Q: What is the target?

A: A leucine-rich repeat domain-containing protein from Blautia obeum, possibly just one domain of it. The binder is an antibody Fv, with heavy (HC) and light (LC) chains each numbered sequentially. All structures and outcomes here are model predictions, plausible but untested.

Q: The target sequence is: MSSVKVGRSVRLIGKQCFYGCKKLRTLNIQSPGLSQKYTGSNAFKGTPAKMKVYVPRKQAKNYKKLFLKRGMRKTVTFKGIR

The starting binder is: VH: QVQLQQSGAELARPGASVKLSCKASGYTFTFLIISWVKQRTGQGLEWIGENFIYIGVTYHNEKFRGKATLTADKSSSTAYVQLSSLTSEDSAVYFCARLPDTGGSAYWGQGTLVTVSA VL: DVLMTQTPLSLPVSLGDQASISCRSSQSLLDTQGNNYLEWYLQKPGQSPKLLIYKGSNRASGVPDRFSGSGSGTDFTLKISRVEAEDLGVYYCFQQLEESSTFGGGTKLEIK

Where is the site?

A: It spans target loops, including Arg11, Leu12, Lys15 and Ser35 through Tyr38, and a helical stretch from Asn62 to Arg70. Each trial is compared with the best design so far, the parent sequence.

Q: What does HC F29D do?

A: It ranks higher and enters the parent sequence. In CDR-H1, Phe29 has no steady target contact, whereas Asp29 forms a salt bridge with target Arg11, the likely source of the gain. HC Phe31 also reaches target Tyr38.

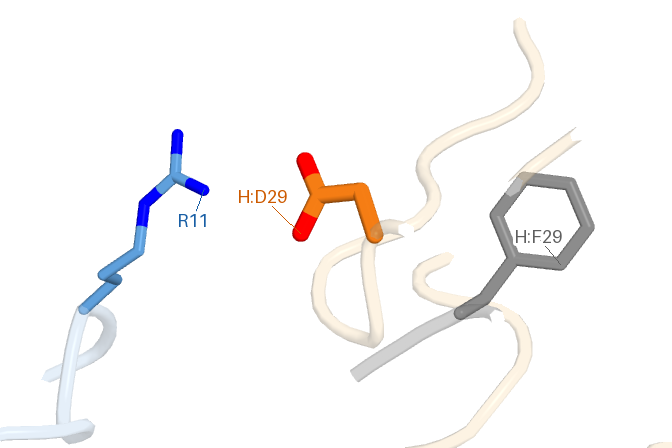
HC F29D near target Arg11, with the old side chain gray, the new one orange and target residues blue. The close-ups each come from a single predicted structure, whose polar contacts are dashed; the text goes by what most predictions agree on, which may be fewer bonds.

Q: And HC D101Y with LC Q33R?

A: The pair ranks higher and is kept. HC position 101, in CDR-H3, trades a salt bridge with target Arg11 for aromatic packing against Ser35 and Tyr38. In CDR-L1, Arg33 preserves glutamine's contact with target Asn62 and adds a hydrogen bond to Gln59. Either replacement could be responsible.

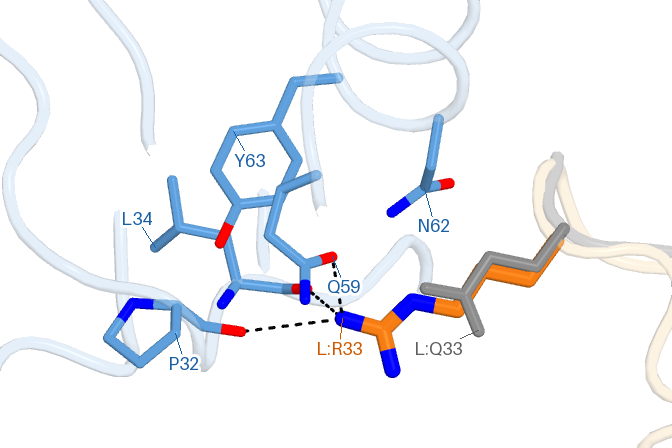
LC Q33R beside target Gln59 and Asn62.

Q: What about HC V57A and Y59V?

A: This trial ranks lower. Both CDR-H2 side chains shrink: Ala57 only grazes target Leu12, where valine nestles, and Val59 loses tyrosine's contact with target Tyr38 and hydrogen bond to the Lys37 backbone. Reduced packing probably costs the design.

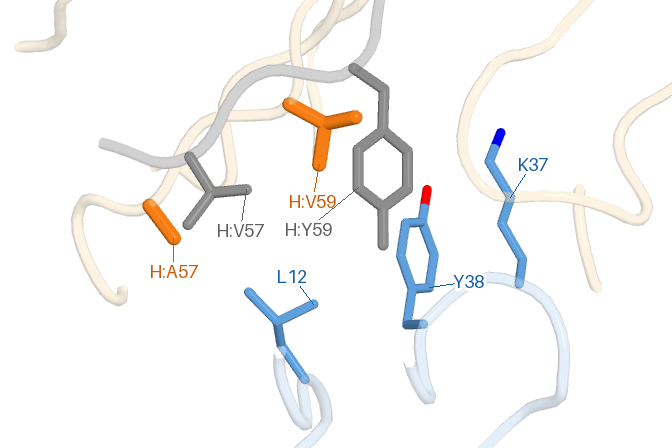
HC V57A and Y59V with target Leu12, Lys37 and Tyr38.

Q: How does LC T32D fare?

A: It ranks far lower. The backbone hydrogen bond to target Gln36 survives, but threonine's hydrogen bond to Asn62 and packing against Lys65 and Leu66 disappear. Despite nearby lysines, this spot seems to prefer some nonpolar surface to a carboxylate.

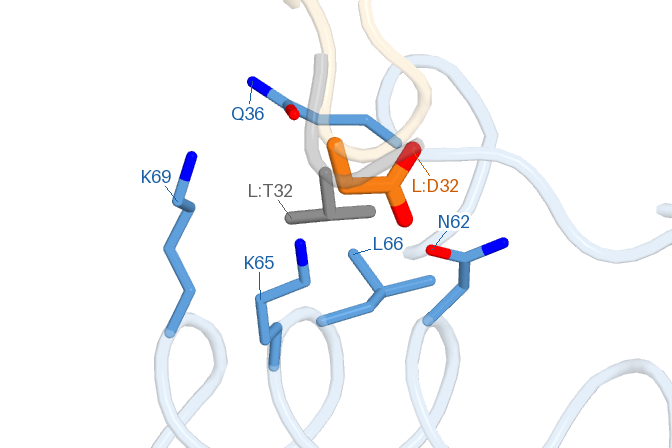
LC T32D among target Gln36, Asn62, Lys65 and Leu66.

Q: And HC F31E with Y101V?

A: Together they rank far lower. Glu31 merely brushes target Arg11, while phenylalanine lies against both Arg11 and Tyr38. Val101 loses target Ser35 and scarcely reaches Tyr38, and the HC Asp29 salt bridge goes too. The rings apparently supply coverage these replacements cannot.

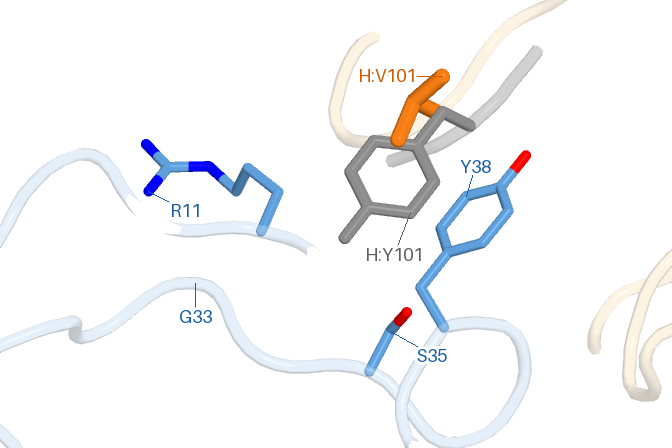
HC Y101V near target Ser35 and Tyr38.

Q: What comes of HC F52L and Y54F?

A: The design ranks higher, and both carry forward. In CDR-H2, Leu52 touches target Leu12 and Tyr38 just as phenylalanine does, and neither residue at position 54 makes steady contact. The contacts do not explain the gain.

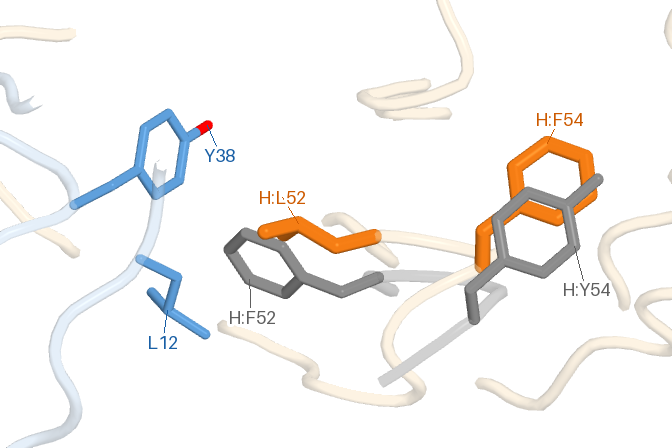
HC F52L and Y54F with target Leu12 and Tyr38.

Q: What about HC Y59S with LC T32F and L97F?

A: That combination ranks lower. HC Ser59 gives up target Tyr38. LC Phe32 gains target Ser35 but loses Lys65 and the hydrogen bond to Asn62. In CDR-L3, Phe97 meets target Gln36 as leucine does. The added bulk does not seem to repay the losses.

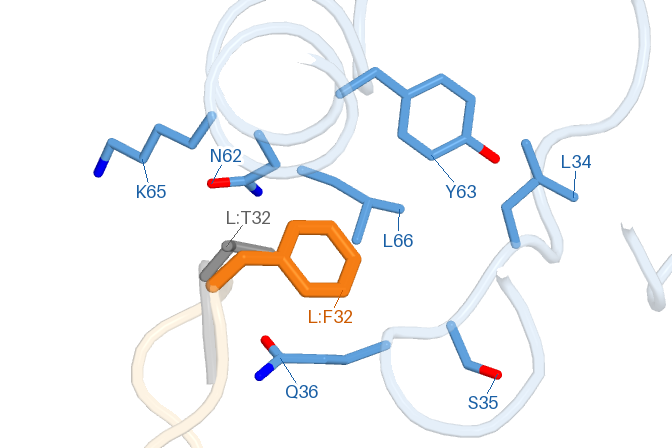
LC T32F beside target Ser35, Gln36, Asn62 and Leu66.

Q: And HC D29E with L52F?

A: They rank lower. Glu29 keeps the charge but loses the salt bridge to target Arg11, suggesting that length matters. Phe52 contacts the same target residues as leucine, though HC Ile55 slips off target Leu12.

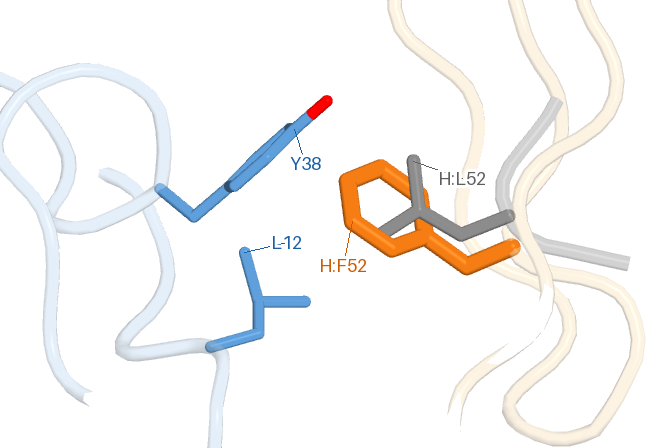
HC L52F with target Leu12 and Tyr38.

Q: How do HC Y101D and LC R33D fare?

A: Far lower is where they rank. HC Asp101 pairs with target Arg11, but HC Asp29 loses that partner, and tyrosine's contacts with target Ser35 and Tyr38 vanish. LC Asp33 swaps packing against target Asn62 for a backbone hydrogen bond. Relocating a salt bridge probably cannot offset the lost packing.

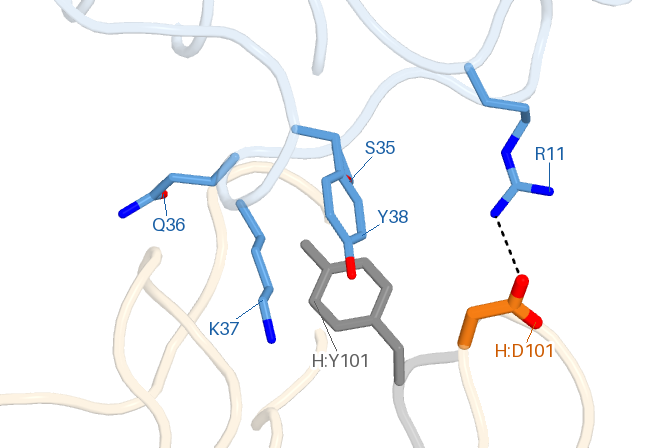
HC Y101D near target Arg11, Ser35 and Tyr38.

Q: What about HC D29Q and Y59L with LC R33H?

A: This trial ranks far lower. Neutral HC Gln29 loses target Arg11, and HC Tyr101 loses target Ser35. HC Leu59 still touches target Tyr38, adding Lys37, and LC His33 still meets target Asn62, adding a hydrogen bond. The missing salt bridge is a plausible cause, though not isolated.

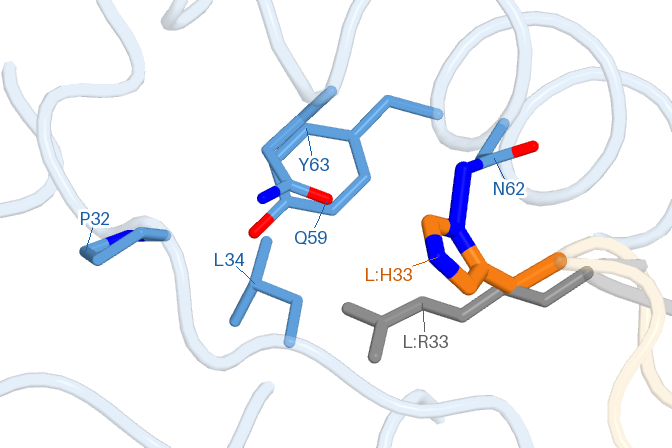
LC R33H beside target Gln59 and Asn62.

Q: And HC I33V and T102D with LC L30Q?

A: The set ranks higher and joins the parent sequence. HC Val33 touches target Tyr38 less than isoleucine does, HC Asp102 grazes target Ser35 where threonine has no steady contact, and LC Gln30 drops leucine's faint contact with target Gln36. Extra negative charge may suit this basic target, but the contacts offer no clear explanation.

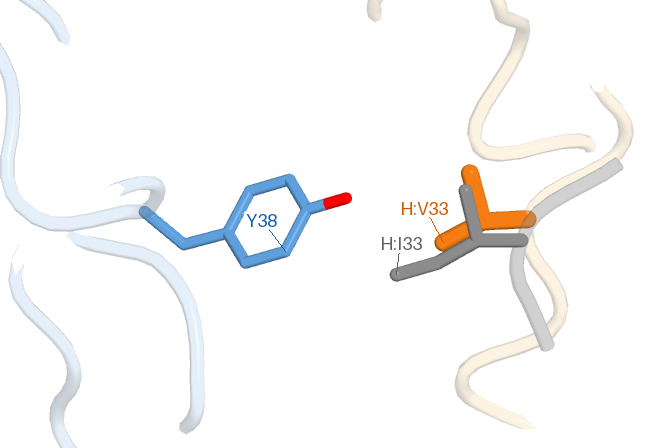
HC I33V near target Tyr38.

Q: What happens with HC V33H and L52F plus LC R33D?

A: The variant ranks far lower, and the model cannot place it reliably. The parent sequence has HC Val33 and Leu52 near target Tyr38 and LC Arg33 against target Asn62. Larger rings might crowd Tyr38, but that is conjecture.

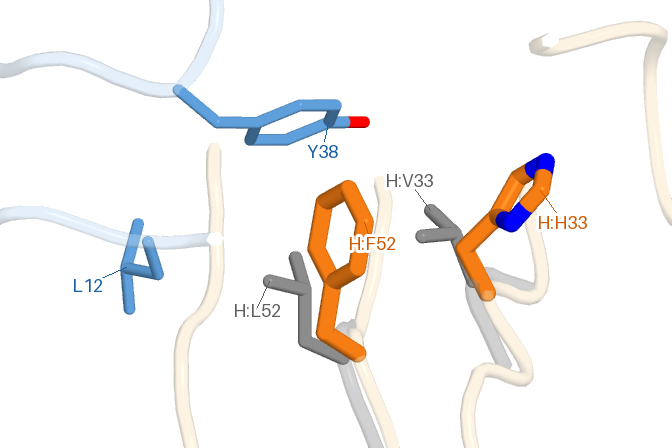
HC V33H and L52F with target Leu12 and Tyr38, the variant laid onto the earlier design's pose.

Q: And HC F31L with D102S?

A: These rank lower. Leu31 retains phenylalanine's contacts with target Arg11 and Tyr38, Ser102 loses a faint touch on target Ser35, and HC Leu52 leaves target Leu12. Losing either the ring or the charge could matter.

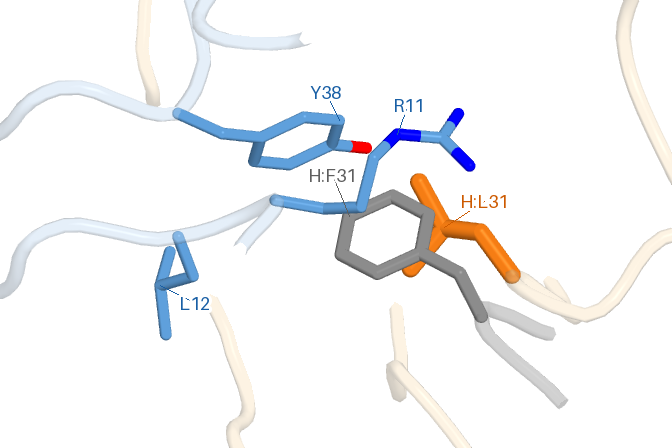
HC F31L with target Arg11, Leu12 and Tyr38.

Q: What about HC E50Q and LC D31H?

A: They rank far lower, with no dependable binding arrangement predicted. In the parent sequence, HC Glu50 forms a salt bridge with target Lys37 and a hydrogen bond with Tyr38, while LC Asp31 rests against target Gln36. Removing both acids likely weakens the attraction to this basic site.

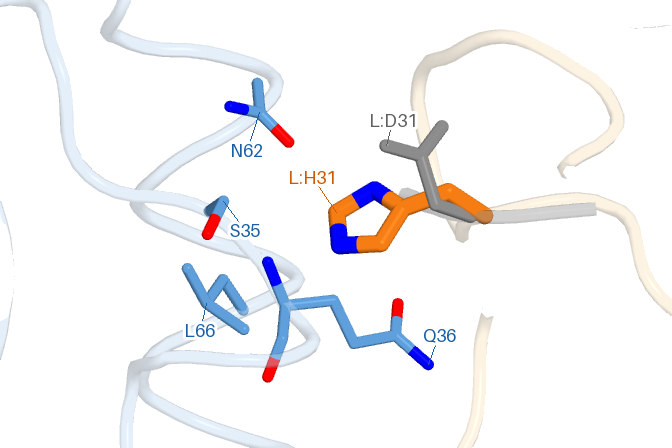
LC D31H near target Ser35 and Gln36, the variant laid onto the earlier design's pose.

Q: How do HC Y101R and LC T32V do?

A: They rank about level with the parent sequence, which stays. HC Arg101 loses target Ser35 and Tyr38 but still touches Lys37, despite their like charges. LC Val32, shaped like threonine, keeps target Gln36, Lys65 and Leu66 without the Asn62 hydrogen bond. Both may be tolerated, or their effects may cancel.

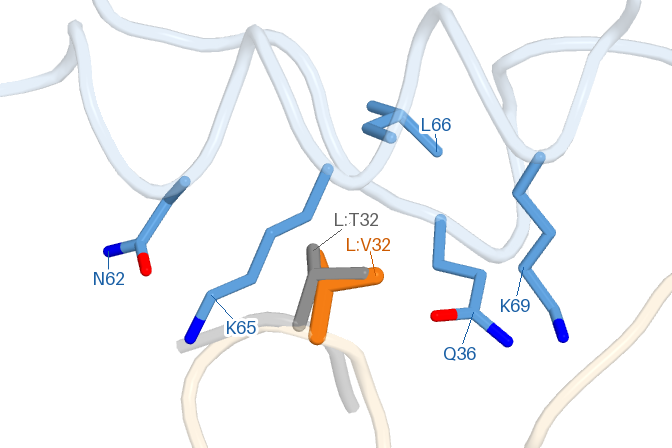
LC T32V among target Gln36, Asn62, Lys65 and Leu66.

Q: And HC Y59K with LC R33K?

A: The result ranks far lower, and the binder shifts position. HC Lys59 leaves target Lys37 and Tyr38 for Arg82, landing near the like-charged Arg8. LC Lys33 loses target Asn62. A positive charge replacing the ring beside target Lys37 may drive the move.

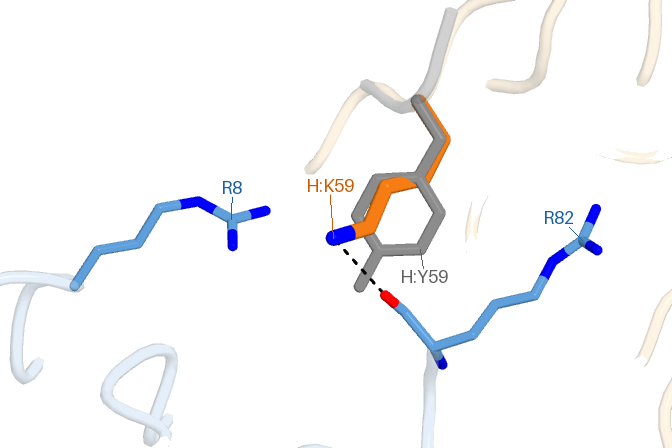
HC Y59K near target Arg8 and Arg82, the old binder laid onto the new pose.

Q: What about HC F31Q and LC D31E?

A: This pair ranks far lower. HC Gln31 adds a hydrogen bond to target Arg11 but loses Tyr38. LC Glu31 still meets target Gln36, yet neighboring LC Thr32 loses its hydrogen bond to target Asn62. Lost nonpolar contact or the longer acid could be to blame.

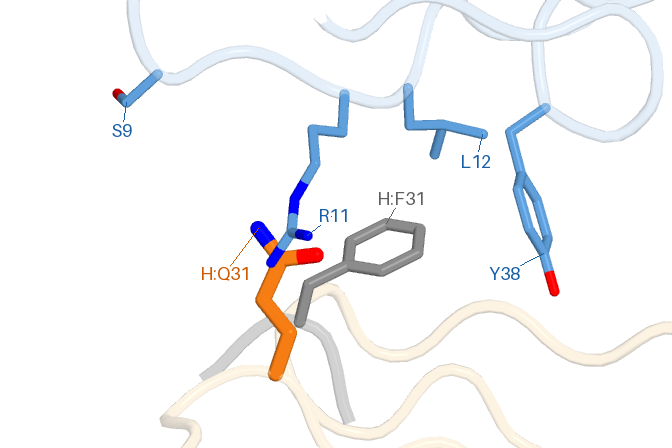
HC F31Q with target Arg11 and Tyr38.

Q: Which design is best overall?

A: The one carrying HC F29D, I33V, F52L, Y54F, D101Y and T102D with LC L30Q and Q33R. It ranks far higher than the start, with a confidently predicted interface.

Its sequence is: VH: QVQLQQSGAELARPGASVKLSCKASGYTDTFLVISWVKQRTGQGLEWIGENLIFIGVTYHNEKFRGKATLTADKSSSTAYVQLSSLTSEDSAVYFCARLPYDGGSAYWGQGTLVTVSA VL: DVLMTQTPLSLPVSLGDQASISCRSSQSLQDTRGNNYLEWYLQKPGQSPKLLIYKGSNRASGVPDRFSGSGSGTDFTLKISRVEAEDLGVYYCFQQLEESSTFGGGTKLEIK

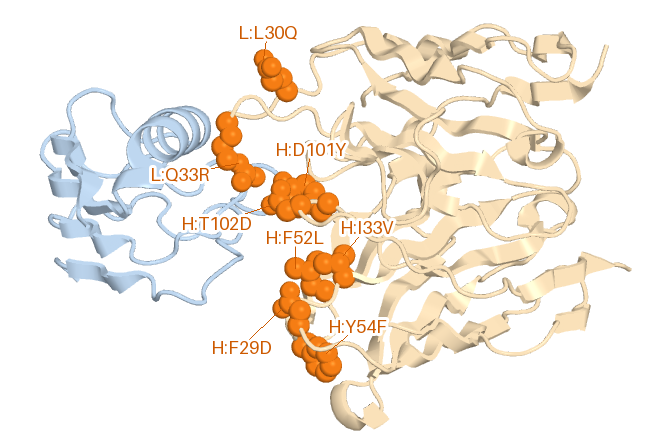
The final complex, target pale blue and binder pale orange, with side chains that differ from the start as orange spheres.

Q: What does this target want from a binder?

A: The predictions favor acids facing its basic residues: a short aspartate at HC 29 for Arg11, HC Glu50 for Lys37, and the untested LC Glu98 and Glu99 for Arg70 and Lys15. They favor nonpolar cover over target Leu12 and Tyr38, from HC Leu52, Ile55 and Val57 and the rings of HC Phe31, Tyr59 and Tyr101, although a variant with Arg101 holds level.

At target Gln36 and the helix, they favor LC Asp31, a small branched residue at LC 32, and LC Arg33 against Asn62. They disfavor aspartate at LC 32 and, on evidence from combined replacements, polar residues at HC 31, small or positive ones at HC 59, and neutralizing the interface acids.